# A minibinder against a GCN5-related N-acetyltransferase

The surface covered by this binder ran along an exposed helix, across the loop that follows it, and into a neighbouring patch of strands and loops. It belonged to a GCN5-related N-acetyltransferase from Eggerthellaceae. The binder, a helical protein of 79 residues, met it with its second and third helices and its C-terminal tail.

Target sequence: MTCDPSTPTIREATQQDAAAIARLAEDAGMGTLTPRGTSYVALDGDRIVGFIRIVEAEGDRYVSPIVVDPQARRLGVGRALMQDARTRYGALLFVARGPAVPFYTALGCEQVERERISPDLGEDCDTCPDFAACRPVPMIYR

Starting binder: NPHSSEELRKAEEYVDAVIKEVEKRAKSPEERFFLITWVIVVYENFKSGKASRERLVWRLIRILNVVKGKPPSFYVYLN

Structure prediction before any mutation:
């Protein structure tokens, strides 16, 4: 069994991670997070390079959100976080921005009907000033 | 720091007001800690010049809405 040293370590977030998580989310233009769900951080050495938050709604599990440090995108952090969360929780529902659909499709995610997404999650897109331009796409990672 | 003394004073008034509301209204110590951490990060971004005054105010209003019981439900996007 071969260990790839470039693979980020993933662990559940602790309270000490709160500032790093907030910085990542704020820099990405995400909405304010509340202590809902469970967050996991991706580490490159000592540095947090991304996080994912899994939120339960109506018996389903949602990615809400996943954020990767732009300077660490080449390290496969997004794929690692999504794969780790799928292993922990099974199928993951989420809404992708249209331009990101190719990334999720390559990961093995599929588009689903809007009706699969809980209305409790609503739409509050801080990084998408024109909702039509974001072209949100409901998806599942089975 | 690219800001005048007046700009910093007004920003700190907003920050102080939001912190007081968070301390007053947060439903749990965990929520209080998360929201205050976020206020600090938002202010640091403004103070360093990374964020405009308009962004600061907008972000503080969003935090205030959360603690007043208007939490956003949102879709999040991956890069």
């Amino acid at each position: 069994m071969t260990c790839d040293p470039s693979t980020p370590t993933i662990r559940e977030a602790t309270q000490q991670d709160a500032a790093a998580i907030a910085r990542l989310a704020e820099d990405a233009g995400m909405g304010t997070l509340t202590p809902r769900g469970t967050s996991y951080v991706a580490l490159d050495g000592d540095r947090i390079v991304g996080f994912i938050r899994i939120v339960e709604a109506e018996g389903d599990r949602y990615v809400s959100p996943i954020v990767v440090d732009p300077q660490a995108r080449r390290l496969g952090v997004g794929r690692a976080l999504m794969q780790d969360a799928r292993t922990r929780y099974g199928a993951l529902l989420f809404v992708a921005r249209g331009p990101a659909v190719p990334f999720y499709t390559a990961l093995g995610c599929e588009q689903v009907e809007r009706e699969r997404i809980s209305p409790d999650l609503g739409e509050d897109c801080d990084t998408c000033p024109d909702f039509a331009a974001c072209r949100p796409v409901p998806m599942i990672y089975r | 720091n690219p800001h005048s003394s007046e700009e910093l004073r007004k920003a700190e008034e907003y920050v102080d007001a939001v912190i007081k509301e968070v301390e007053k209204r947060a439903k749990s110590p965990e929520e209080r800690f998360f929201l205050i951490t976020w206020v600090i990060v938002v202010y640091e971004n403004f103070k360093s010049g990374k964020a405009s005054r308009e962004r600061l105010v907008w972000r503080l209003i969003r935090i205030l809405n959360v603690v007043k019981g208007k939490p956003p439900s949102f879709y999040v996007y991956l890069n």

All structures here were predicted, and every verdict on binding was computed from them rather than measured. Each trial made one or more swaps in the incumbent, the best binder up to that point, and was judged against it.

## The second helix and the loop after it

Trial 1, Asn45Ser in the binder's second helix, was predicted to strengthen binding. Asparagine had hydrogen-bonded to target Asp27, whereas the shorter serine rested against target Glu26. Binder Arg59 gained a hydrogen bond to the backbone of target Gly29 and contact with Gly31, while binder Trp38 and Val42 lost their links to Glu26, and binder Glu30 left target Pro35. The smaller side chain may have let the binder settle differently against the target loop. Ser45 was carried forward.

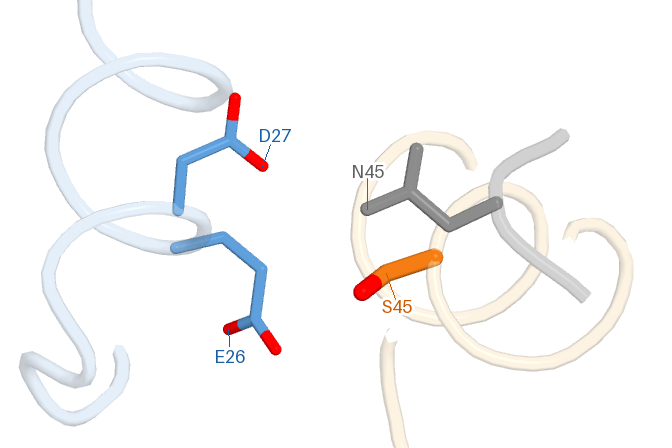
Asn45Ser beside target Glu26 and Asp27, with the old side chain gray, the new one orange and target residues blue. Here and below, any dashes link polar atoms that lie close in one sampled model; the text follows the consensus of the predictions, so the two can differ.

Val41Thr, in trial 2, made the design far less likely to bind, by the model. From the second helix, valine had touched target Ala22, Arg23 and Glu26; threonine lost Arg23. The two side chains have similar shapes, but threonine replaces a methyl with a hydroxyl, which is probably costly to bury here.

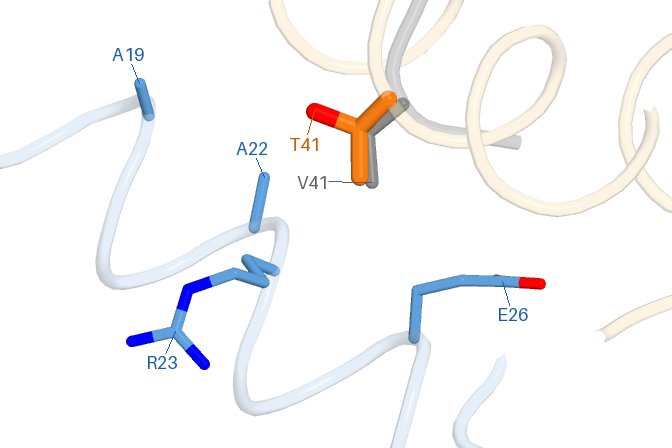
Val41Thr with target Ala19, Ala22, Arg23 and Glu26.

Trial 3 made Thr37Ala, one helical turn earlier, and predicted binding weakened sharply. Threonine had sat against target Ala18 and Ala19, and the variant could not be placed with confidence. Such small target side chains may need the binder to supply the bulk that closes the gap.

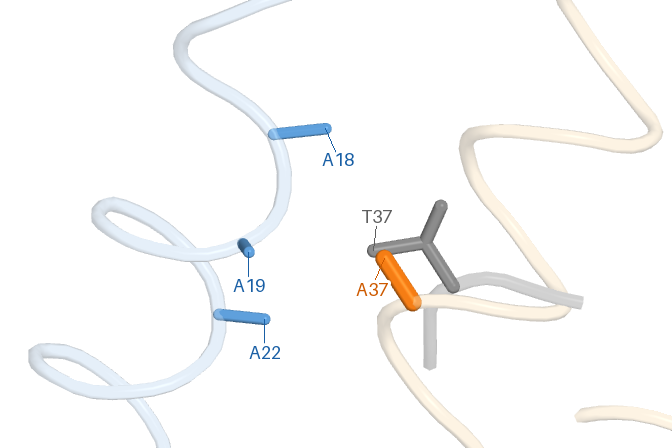
Thr37Ala with target Ala18, Ala19 and Ala22.

In trial 4, Glu44His in the same helix was predicted to weaken binding greatly. Glutamate had formed a salt bridge with target Arg23, but histidine found no lasting partner, and some tail contacts shifted. Losing the negative charge opposite arginine was the likeliest cause.

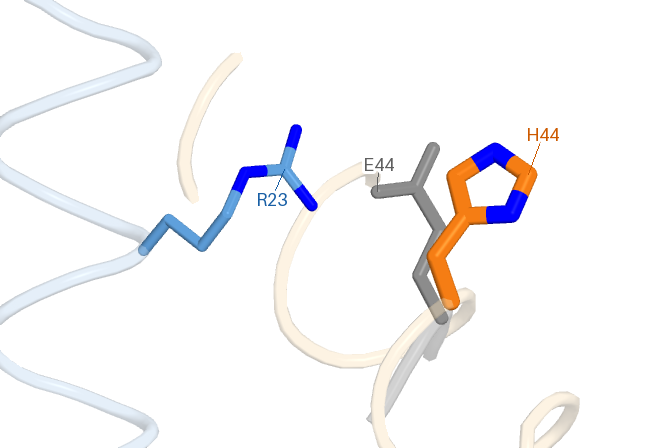
Glu44His with target Arg23.

Ala51Val, in the loop after the second helix, left the design in trial 5 much less likely to bind, by the model. Both side chains only grazed target Glu26, so the contacts did not explain the result.

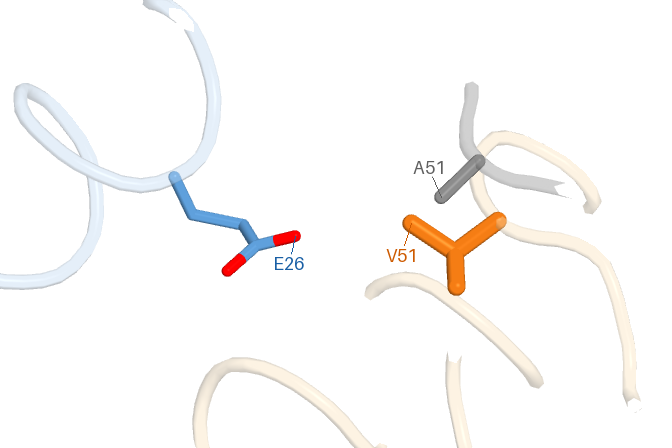
Ala51Val with target Glu26.

Trial 6 introduced Phe34Lys, which was predicted to weaken binding severely. Early in the second helix, the phenylalanine ring had covered target Leu33, Thr34 and Pro35. With lysine, no reliable arrangement of the complex emerged. A flexible, charged chain was presumably a poor substitute for a flat hydrophobic ring on this loop.

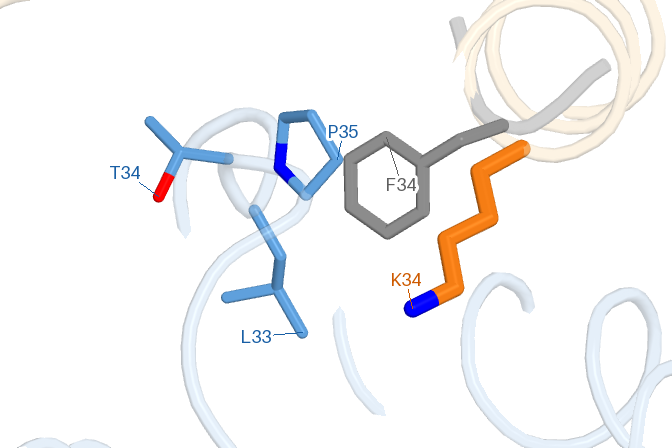
Phe34Lys with target Leu33, Thr34 and Pro35.

With Lys50Thr in trial 7, modelled binding became much weaker. Lysine had reached from the binder's loop to form a salt bridge with target Asp27. Threonine, short and neutral, made no consistent contact, and a new contact between binder Tyr77 and target Arg97 apparently did not compensate.

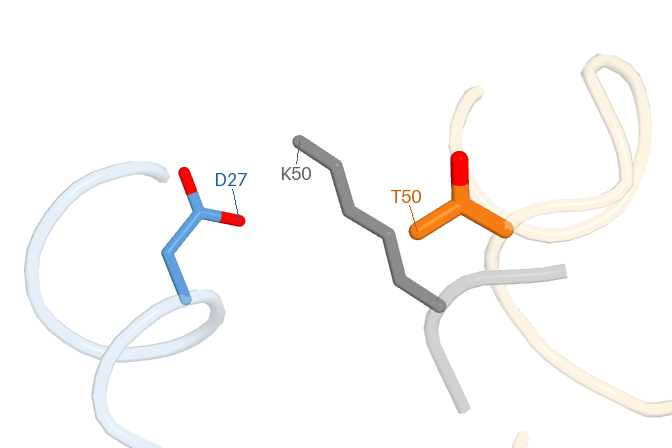
Lys50Thr with target Asp27.

Trial 8, Trp38Ala, produced a design far less likely to bind, by the model. From the middle of the second helix, tryptophan had spanned Ala22 and Ala25 on the target helix and Gly31, Thr32 and Leu33 on the target loop. The variant's placement was uncertain, plausibly because a lone methyl could not bridge those surfaces.

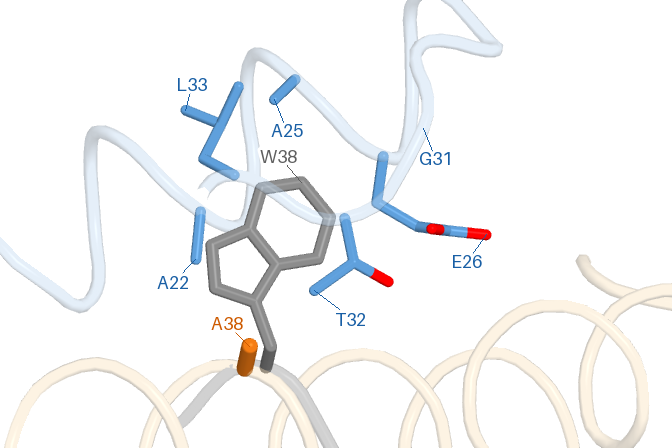
Trp38Ala with target Ala22, Ala25, Glu26, Gly31, Thr32 and Leu33.

## The C-terminal tail

Leu78Asp, in trial 9, left predicted binding essentially unchanged. Leucine had lain against target Val95, Arg97 and Cys134, while aspartate kept only Arg97. Negative charge near that arginine may have offset the lost hydrophobic packing, although no salt bridge appeared. The incumbent retained Leu78.

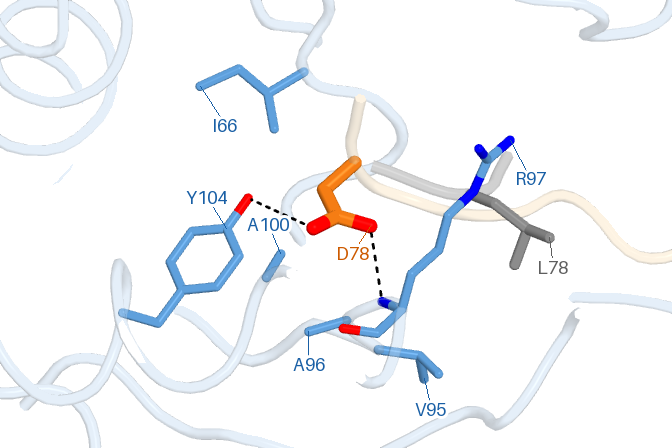
Leu78Asp near target Val95, Ala96 and Arg97, with the old binder laid onto the new pose.

In trial 10, Val76Ala was predicted to weaken binding. Valine had no persistent target contact in the incumbent; alanine brushed target Ser64, and binder Tyr75 gained contact with target Phe131. These changes offered no clear explanation. The incumbent still carried only Asn45Ser.

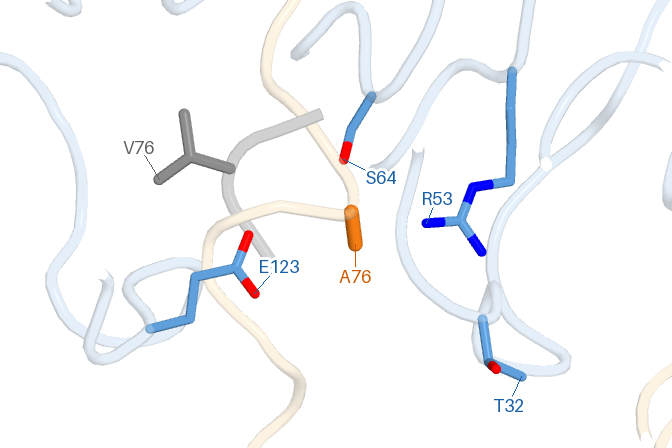
Val76Ala with target Thr32, Arg53, Ser64 and Glu123, the old binder overlaid on the new pose.

## The helical face and its adjoining loops

Trial 11 combined Ser5Glu/Trp38Gln/Ile63Ala, and the design was more likely to bind, by the model. Position 5, in the first helix, had no regular target contact before or after. Gln38 kept tryptophan's contacts with target Ala22, Thr32 and Leu33, gave up Ala25 and Gly31, and added a hydrogen bond to the Leu33 backbone. In the third helix, Ala63 only skimmed target Thr32, where isoleucine had packed.

Elsewhere, binder Val42 regained target Glu26, the backbone of binder Arg59 hydrogen-bonded to Thr32, and binder Tyr75 left target Glu123. Glutamine offers reach and an amide that alanine lacks, which may explain the contrast with Trp38Ala, but no single swap could be credited. All three entered the incumbent.

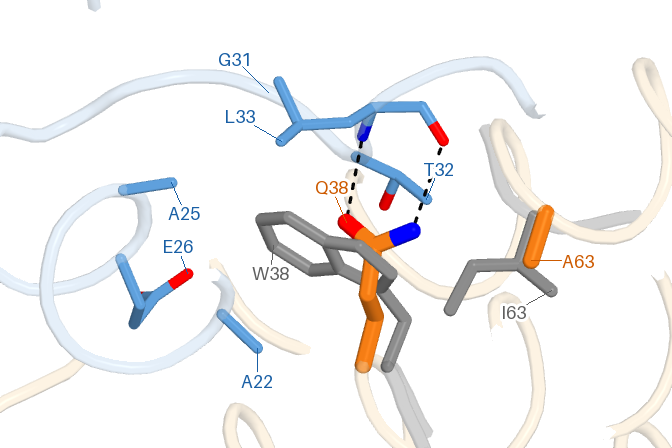
Trp38Gln/Ile63Ala with target Ala22, Ala25, Glu26, Gly31, Thr32 and Leu33.

Arg59Leu/Val76Tyr/Asn79Glu, in trial 12, was predicted to weaken binding greatly. From the third helix, Arg59 had formed a salt bridge with target Glu26 and hydrogen bonds to the backbone of Gly29 and Met30. Leucine scarcely reached Glu26, although binder Arg55 picked up Gly29. In the tail, Tyr76 only grazed target Val95, against which valine had rested, and Glu79 lost asparagine's faint contact with target Arg97. Removing arginine's polar network was a plausible cause, but the trial did not isolate it.

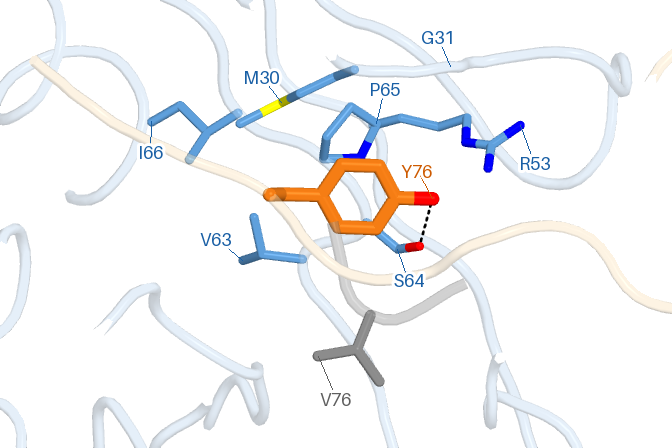
Val76Tyr near target Met30, Gly31, Arg53 and Val63 to Ile66, with the old binder laid onto the new pose.

Trial 13 made Lys50Tyr/Val76Ala/Asn79Glu, leaving the design much less likely to bind, by the model. The original residues had respectively paired with target Asp27, leaned on Val95 and brushed Arg97. The new complex was too uncertain to interpret. Earlier single swaps made both the loss of Lys50 and Val76Ala suspects, but their shares could not be separated.

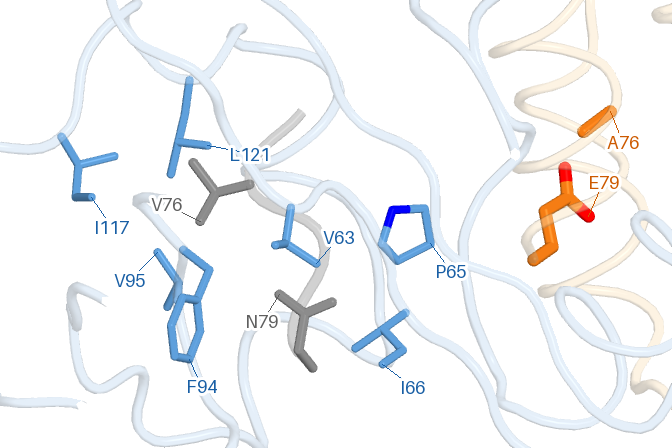
Val76Ala/Asn79Glu near target Pro65, Ile66, Phe94 and Val95, with the variant laid onto the earlier design's pose.

Trial 14 repeated Val41Thr on the newer incumbent, and predicted binding weakened. Threonine kept target Ala22 but traded Arg23 for Glu26. Binder Gln38 also lost target Thr32, and the salt bridge from binder Lys50 to target Asp27 disappeared. Agreement across two backgrounds suggested that this site preferred a nonpolar side chain.

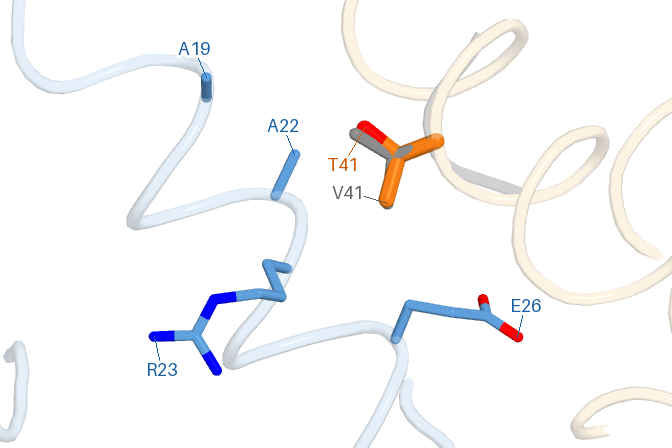
Val41Thr beside target Ala19, Ala22, Arg23 and Glu26.

In trial 15, Arg59Lys was predicted to strengthen binding. Lysine preserved the salt bridge to target Glu26, the hydrogen bonds to the Met30 backbone and Thr32, and the contact with Gly31. It lost the bond to Gly29 but packed against Thr32, which binder Arg62 released. Binder Arg55 gained contact with Gly29 and a hydrogen bond to the Met30 backbone. A slimmer positive group may have left Arg55 room to share this loop. Lys59 was kept.

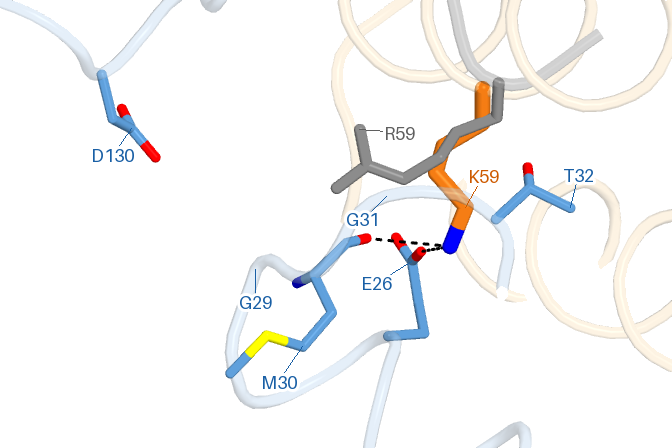
Arg59Lys with target Glu26, Gly29, Met30, Gly31, Thr32 and Asp130.

Phe33Ala, in trial 16, made the design less likely to bind, by the model. Near the start of the second helix, the ring had lain against target Gln15 and Ala18, and alanine held neither. Even this edge of the interface seemed to benefit from a large side chain.

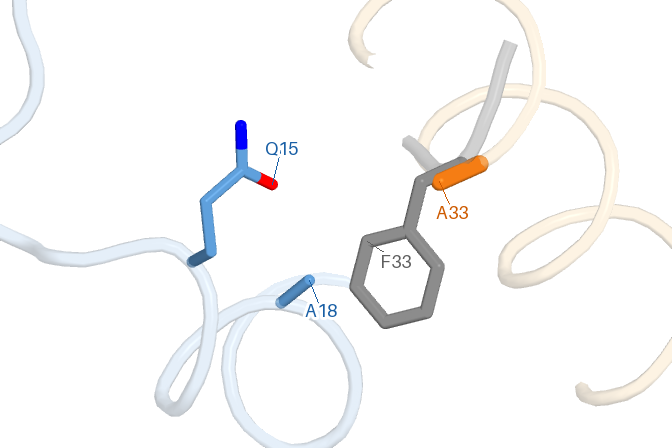
Phe33Ala with target Gln15 and Ala18.

## The interface as a whole

The best design came from trial 15 and carried Ser5Glu/Trp38Gln/Asn45Ser/Arg59Lys/Ile63Ala. By the model, it was far more likely to bind than the starting design, and its interface was predicted with confidence.

Final binder: NPHSEEELRKAEEYVDAVIKEVEKRAKSPEERFFLITQVIVVYESFKSGKASRERLVWKLIRALNVVKGKPPSFYVYLN

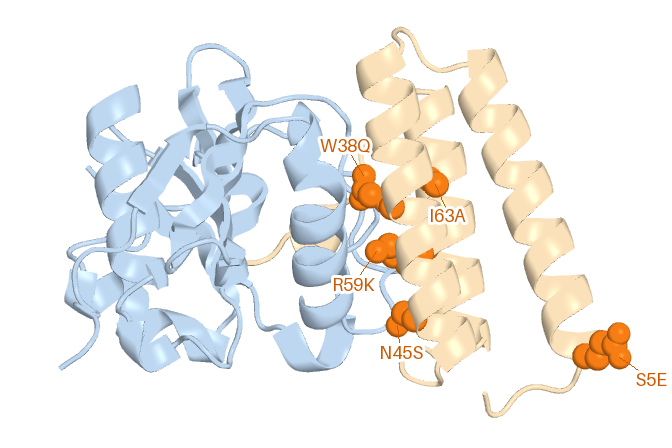
The whole final complex, with the target pale blue, the binder pale orange and side chains that differ from the start as orange spheres.

Along the second helix, the predictions favored close packing: aromatic rings at binder positions 33 and 34, threonine over alanine at 37, and valine over threonine at 41. Position 38 appeared to need enough length to link the target's helix and loop, as tryptophan and glutamine did, while a small serine suited 45.

Around that packing, they favored complementary charges: binder Lys50 opposite target Asp27, and a positive residue at 59, preferably lysine, opposite Glu26 and the loop backbone. Glutamate was preferred to histidine at 44, although its salt bridge to target Arg23 was not among the final contacts. The tail's partners shifted between models, making its lessons less certain, but valine fared better than alanine at 76, and 78 tolerated aspartate. The swaps to avoid, by these predictions, were those that trimmed the second helix's packing residues to alanine, made 34 or 41 polar, enlarged Ala51 to valine, or removed the charges facing the target helix.